The target is soluble scavenger receptor cysteine-rich domain-containing protein SSC5D, from Passeriformes.

Target sequence: MRLLYLQSHLGLLLYLSLSGPALAPPSPVPLRLAGGPGRCAGRVEVLYLHRWGTLCGHTWGLAEAQVVCRQVGCGPALSAPGGAHFGRGEGPVWLDRVTCTGTEGHLGECQVGPWGEASCEHGADVGVVCAGVEVESQLQVRLANGSSACAGRVELFREHKWGTVCDDTWDLQDAQVICRQLGCGHALAAPGHAHFGRGADPIWLDGAHCTGREQELAQCQLHTWGEHDCNHGEDAGVVCTGEL

Starting nanobody, numbered sequentially along its chain: DVQLVESGGGSVQAGGSLRLSCAASGKTYSIYAMGWFRQAPGKEREGVAAGLTYFPKTYYADSVKGRFTVSLDNAENTVYLQMNSLKPEDTALYYCAAAINWLISLRKEKRFDYWGQGTQVTVSS

Predicted structure:
Amino acid sequence: MRLLYLQSHLGLLLYLSLSGPALAPPSPVPLRLAGGPGRCAGRVEVLYLHRWGTLCGHTWGLAEAQVVCRQVGCGPALSAPGGAHFGRGEGPVWLDRVTCTGTEGHLGECQVGPWGEASCEHGADVGVVCAGVEVESQLQVRLANGSSACAGRVELFREHKWGTVCDDTWDLQDAQVICRQLGCGHALAAPGHAHFGRGADPIWLDGAHCTGREQELAQCQLHTWGEHDCNHGEDAGVVCTGEL
Amino acid sequence: DVQLVESGGGSVQAGGSLRLSCAASGKTYSIYAMGWFRQAPGKEREGVAAGLTYFPKTYYADSVKGRFTVSLDNAENTVYLQMNSLKPEDTALYYCAAAINWLISLRKEKRFDYWGQGTQVTVSS
Repeated sequence: MRLLYLQSHLGLLLYLSLSGPALAPPSPVPLRLAGGPGRCAGRVEVLYLHRWGTLCGHTWGLAEAQVVCRQVGCGPALSAPGGAHFGRGEGPVWLDRVTCTGTEGHLGECQVGPWGEASCEHGADVGVVCAGVEVESQLQVRLANGSSACAGRVELFREHKWGTVCDDTWDLQDAQVICRQLGCGHALAAPGHAHFGRGADPIWLDGAHCTGREQELAQCQLHTWGEHDCNHGEDAGVVCTGEL
Repeated sequence: DVQLVESGGGSVQAGGSLRLSCAASGKTYSIYAMGWFRQAPGKEREGVAAGLTYFPKTYYADSVKGRFTVSLDNAENTVYLQMNSLKPEDTALYYCAAAINWLISLRKEKRFDYWGQGTQVTVSS
């Protein structure tokens, strides 16, 4: 009697494991890029069972990166580094087999192994490098403490706070994009060293890389929000021609 | 680990040109910026030019703008410095540098994680 009951439960458990929810999570799964040099590159992390965790796997390649980059709105993939290229994550390693064709709309449409059964260590965490953002986000920008509406300290609105930009890579090409975005004509100067006074925390951005042809700052390559080694003595500003 | 090997240094008369190369090997997928620093005798090392590996953006010291061009070949993991209209004050040991993120600065050499041995450039009048 006990042996037949155990065999019946094992058969049901094996059946559920083979065809159960471990084959695919609800779509789309929340996904973020962490530890990278900008918001469109980093270690791939997924939210499953209310916990952020990482991915690993020997099949991680450009097809998988393509799907991740599409899902986070960062254009096509450029590379698919493994080996904790963007550092080791924390929490569980959620999946160790992810195979995509590259045409999927989100990761949940790929062929994935059982969730939570990965045997990798975080030394094998995978990441992506994406080409960049096709912009739909509205990054609010203002100029503070200047002599006109078209000159001042650059401040960005995020998470209900106005914060500043560090001057470390700040140049005339970046200022050109700010001036264009604000309808202030062309950039005349990109002063640093808190020329327009020190702003208040946070420092939102330390690494804006614009070509000068972008329509908005959000279309430039931007480093991870809030990550910096600056102080407010390094707050960036612009001086525009003022064609409002 | 990443190893950087410079080449292309040498002697040239003022007004001449040189092209420096720096090939990266090892974990080259970890490199997000490459650039050039230089050190003249008795001076501090200074940034010359740098570029991002995954974005078409370059940075130049004011003293070299319009004369020097930095370019990256991501397929070959190589950064170049085309130096035109060379002046005697460009004489220095030129170092290749690479960074593991985009938080670079020509004013903050500590933002670069890997360094080459250097190649000598001498510009005679």

All structures here are computed, and each binding verdict is read from those models rather than measured.

## Variant 1

Q: Give me a call on the nanobody mutations S30G+K57D: keep, cut, or indifferent?

A: Cut; predicted binding worsens. CDR1 loses a hydroxyl and a CDR2 charge turns negative. Neither this variant nor its parent, the starting design, docks reliably, so contacts cannot tell us why.

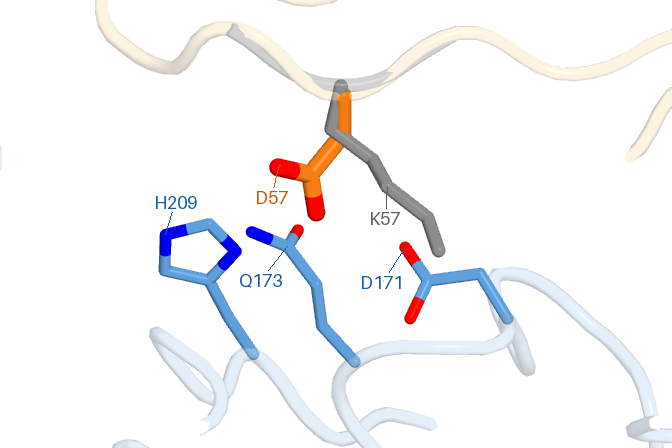
K57D near target D171, Q173 and H209, with the parent overlaid on the new pose (old side chain gray, new orange, target blue). Throughout, dashed lines are the polar contacts of just the one model drawn; the discussion ignores those that don't recur across predictions.

## Variant 2

Q: Is binding lost with F55Y+Y59V?

A: Yes, modelled binding declines. CDR2 gains a hydroxyl at one position and loses an aromatic ring at another, with no dependable pose to interpret.

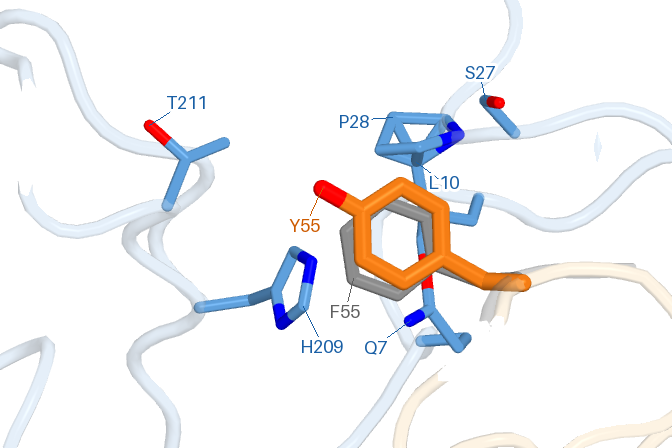
F55Y near target H209 and T211, parent overlaid.

## Variant 3

Q: True or false: F55L+Y59R strengthens binding to the target.

A: False; predicted binding gets weaker. The same two CDR2 rings give way to leucine and a positive arginine. Docking stays uncertain, and neither mutation can be blamed alone.

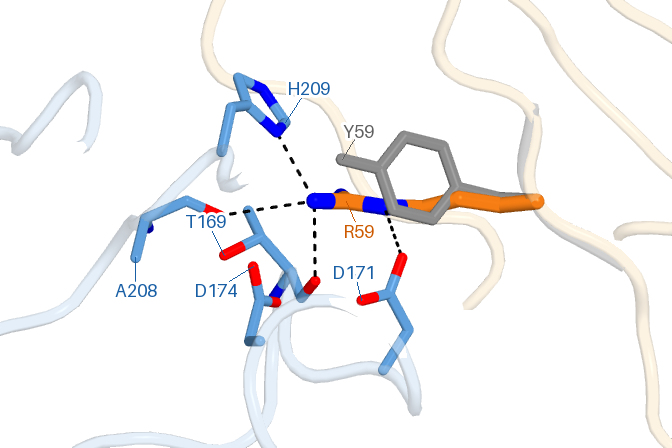
Y59R near target T169, D171 and H209, parent overlaid.

## Variant 4

Q: Keep, cut, or indifferent on S105T+R111V?

A: Cut; computed binding worsens. CDR3 gains two branched side chains and loses a positive charge, while its placement remains unresolved.

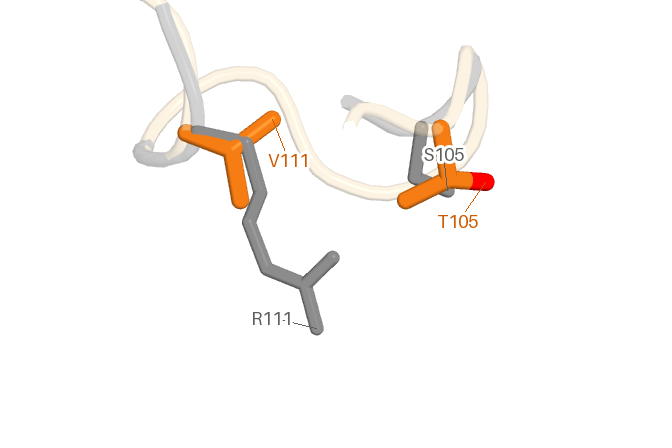
S105T+R111V, parent overlaid, with no target residue close enough to draw.

## Variant 5

Q: Is binding lost with Y59G?

A: Yes, predicted binding declines. This lone mutation suggests that the CDR2 tyrosine is useful, though we cannot tell whether for contact or for backbone shape.

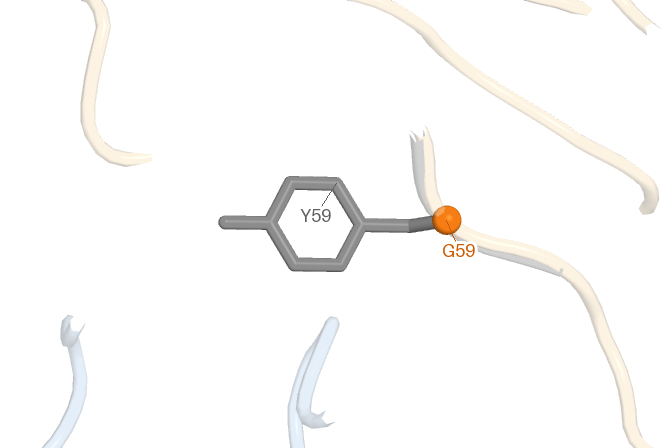
Y59G, parent overlaid, with no target residue in drawing range.

## Variant 6

Q: True or false: Y29D+L52F strengthens binding.

A: False; binding weakens in the model. CDR1 trades a ring for an acid and CDR2 gains a ring, but no trustworthy pose explains the decline.

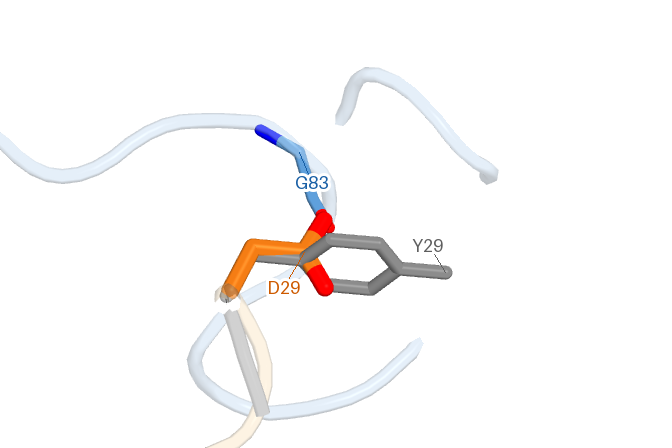
Y29D near target G83, parent overlaid.

## Variant 7

Q: Your call on I104F+S105H: keep, cut, or indifferent?

A: Cut; predicted binding worsens. With two larger side chains in CDR3, docking is still unsettled. The starting design remains the parent.

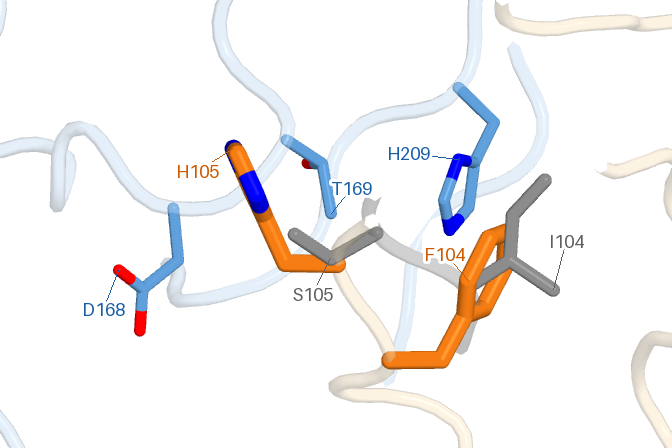
I104F+S105H near target D168, T169 and H209.

## Variant 8

Q: Is binding lost with Y54T+L103R?

A: No, the model predicts a gain, and this becomes the parent. A credible pose emerges, with CDR3's R103 resting against target D206 and H223 and forming salt bridges to D206 and D229. Leucine cannot pair with acids this way. CDR2's T54 makes no consistent contact, so arginine is the likelier cause, though the two are not tested separately.

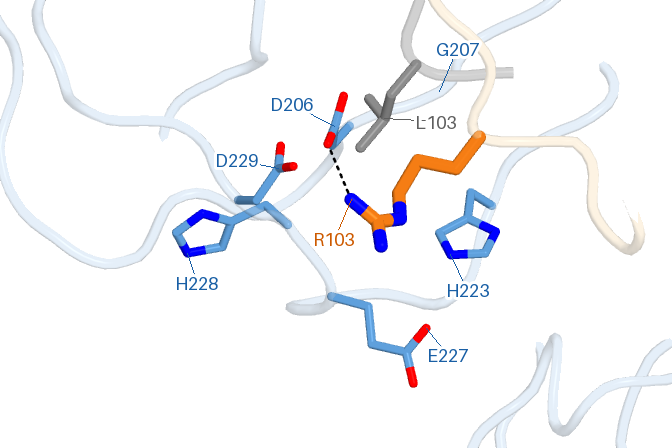
L103R near target D206, H223 and D229.

## Variant 9

Q: True or false: K57T+Y59F strengthens binding.

A: False; predicted binding gets far weaker, and the pose becomes unreliable. In the parent's CDR2, K57 forms salt bridges with target D171 and D174 and hydrogen bonds to Q173 and the C210 backbone. Binder Y59 lies against target T169 and H209, hydrogen bonding to the latter. Threonine lacks lysine's charge and reach, and phenylalanine lacks the hydroxyl; either loss could matter.

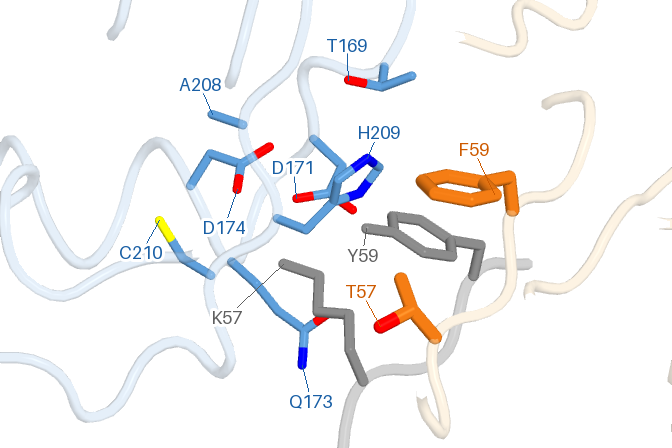
K57T+Y59F near target T169, D171, D174 and H209.

## Variant 10

Q: Give me a call on W102G+R107S: keep, cut, or indifferent?

A: Indifferent; computed binding is about flat, and the parent stays. In CDR3, glycine gives up tryptophan's packing against target H85 and Q221 but retains the backbone hydrogen bond to H209. Binder R107's salt bridges to target D167 and D168 vanish, with serine only grazing D168. The pose shifts and binder Y32 gains a hydrogen bond to target Q221, perhaps offsetting the losses.

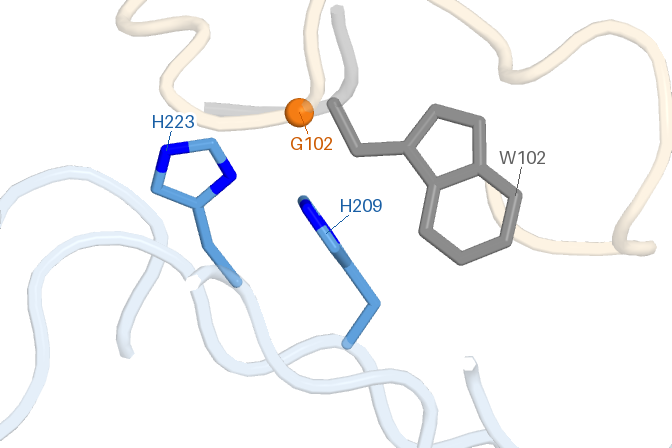
W102G near target H209 and H223, parent overlaid.

## Variant 11

Q: Is binding lost with Y29F+F55G?

A: Yes, predicted binding declines, and docking turns uncertain. In the parent, CDR1's Y29 touches target H58, while CDR2's F55 covers target H209, T211 and Q221. Glycine cannot supply that packing and may loosen the loop, although the missing CDR1 hydroxyl could also contribute.

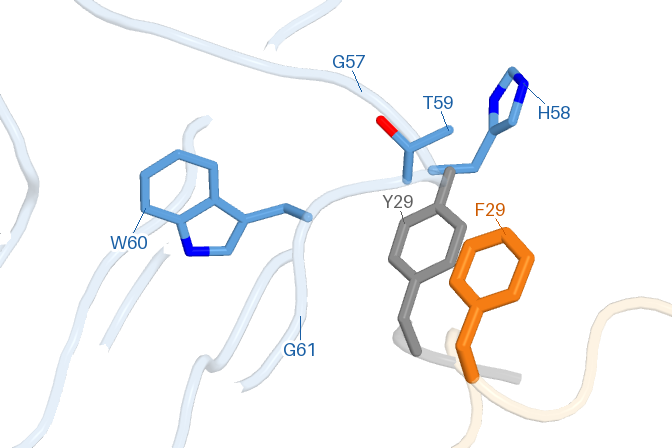
Y29F near target H58, T59 and W60.

## Variant 12

Q: True or false: W102R+E109P strengthens binding.

A: True, modelled binding improves, and both CDR3 mutations carry forward. R102 keeps the backbone hydrogen bond to target H209 and lies against H223 in place of H85 and Q221. As the pose shifts, binder Y32, F55 and K57 gain packing with target H209, C210 and Q173, respectively.

Neither E109 nor P109 consistently touches the target. The pair makes CDR3 more positive, which may suit this acidic surface, and proline may stiffen the loop, but we cannot divide the credit.

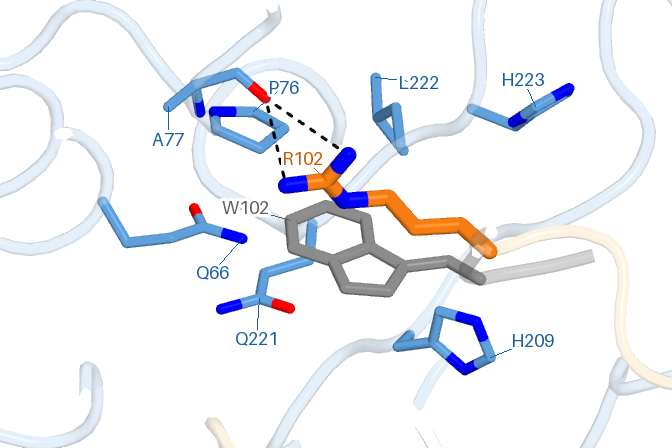
W102R near target H209, Q221, L222 and H223.

## Variant 13

Q: Keep, cut, or indifferent on L52V+S105T?

A: Cut; predicted binding worsens sharply, leaving no reliable pose. The parent's L52, in CDR2, meets target H209, and its S105, in CDR3, nestles against target D168 with a hydrogen bond. Valine may fall short of the histidine, or threonine's extra methyl may crowd the aspartate.

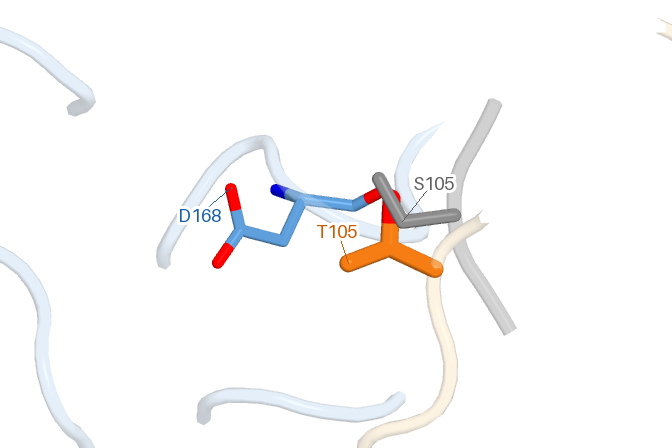
S105T beside target D168.

## Variant 14

Q: Is binding lost with F55L?

A: No, a large gain is predicted, making this the parent. In CDR2, leucine preserves packing against target H209, T211 and Q221 while releasing C210. Binder T54 gains a hydrogen bond to target Q221, and binder K57 lets go of target Q173.

The smaller hydrophobic side chain plausibly lets the loop settle better. The same mutation accompanied a decline in variant 3, but with Y59R and on a different parent.

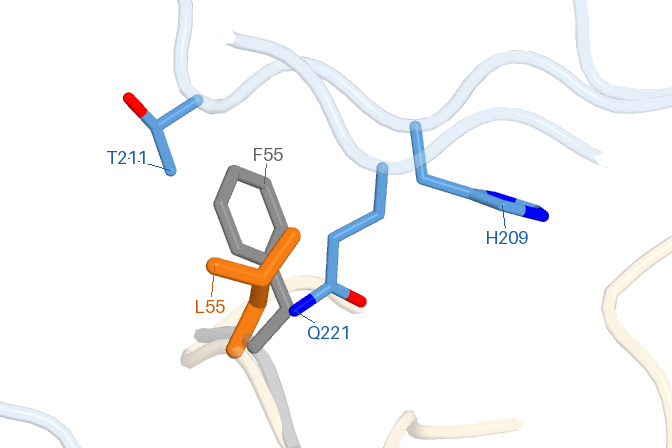
F55L near target H209, T211 and Q221, parent overlaid.

## Variant 15

Q: True or false: Y32T+R107Y strengthens binding.

A: False; computed binding gets far weaker. CDR1 loses Y32's packing against target H209 and Q221 and its hydrogen bond to Q221. CDR3 loses R107's salt bridges to target D167 and D168. Neither replacement holds a contact, and binder N101 and R102 lose interactions with target H223 and L222, respectively. Since variant 10 tolerates losing R107, suspicion leans toward Y32T, though the parent and replacement differ.

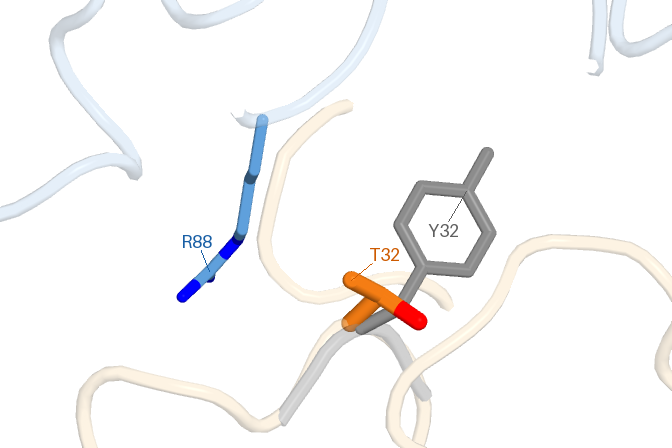
Y32T near target R88, parent overlaid.

## What the target wants

The best design is variant 14, carrying Y54T+F55L+W102R+L103R+E109P. Its predicted binding is far better than the start's, with moderate confidence in the interface.

Final sequence: DVQLVESGGGSVQAGGSLRLSCAASGKTYSIYAMGWFRQAPGKEREGVAAGLTTLPKTYYADSVKGRFTVSLDNAENTVYLQMNSLKPEDTALYYCAAAINRRISLRKPKRFDYWGQGTQVTVSS

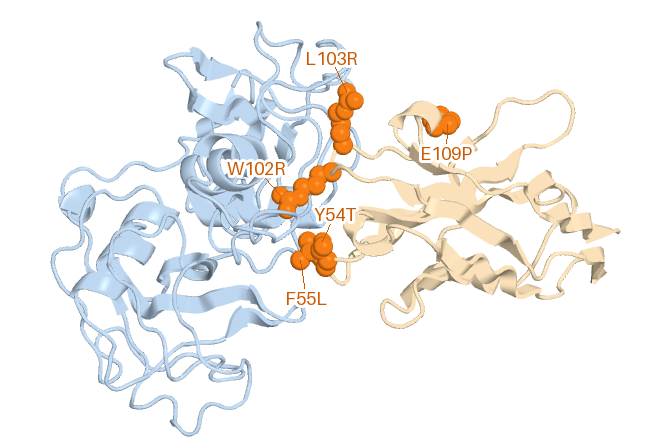
The final complex, with the target pale blue, the binder pale orange and mutated side chains as orange spheres.

The predictions favor long, positive side chains facing the target's acids. Binder K57 pairs with target D171 and D174, while binder R107, K108 and R111 converge on target D168 and between them reach D167, D206, D229 and E234. Binder R102 and R103 lie against target H223, with R103 now packing rather than forming salt bridges.

Around target H209, the models favor tyrosines at binder positions 32 and 59, which both pack and hydrogen bond, and aliphatic side chains at 52, 55 and 104. Leucine over phenylalanine at 55 is the only gain isolated to one mutation. The small hydroxyl-bearing binder residues T54 and S105 bond to target Q221 and D168, respectively.

The predictions disfavor stripping those tyrosines, removing binder K57's charge, shortening L52, reducing position 55 to glycine, or enlarging I104 and S105. Most of these warnings come from paired mutations, so each is tentative for any one position.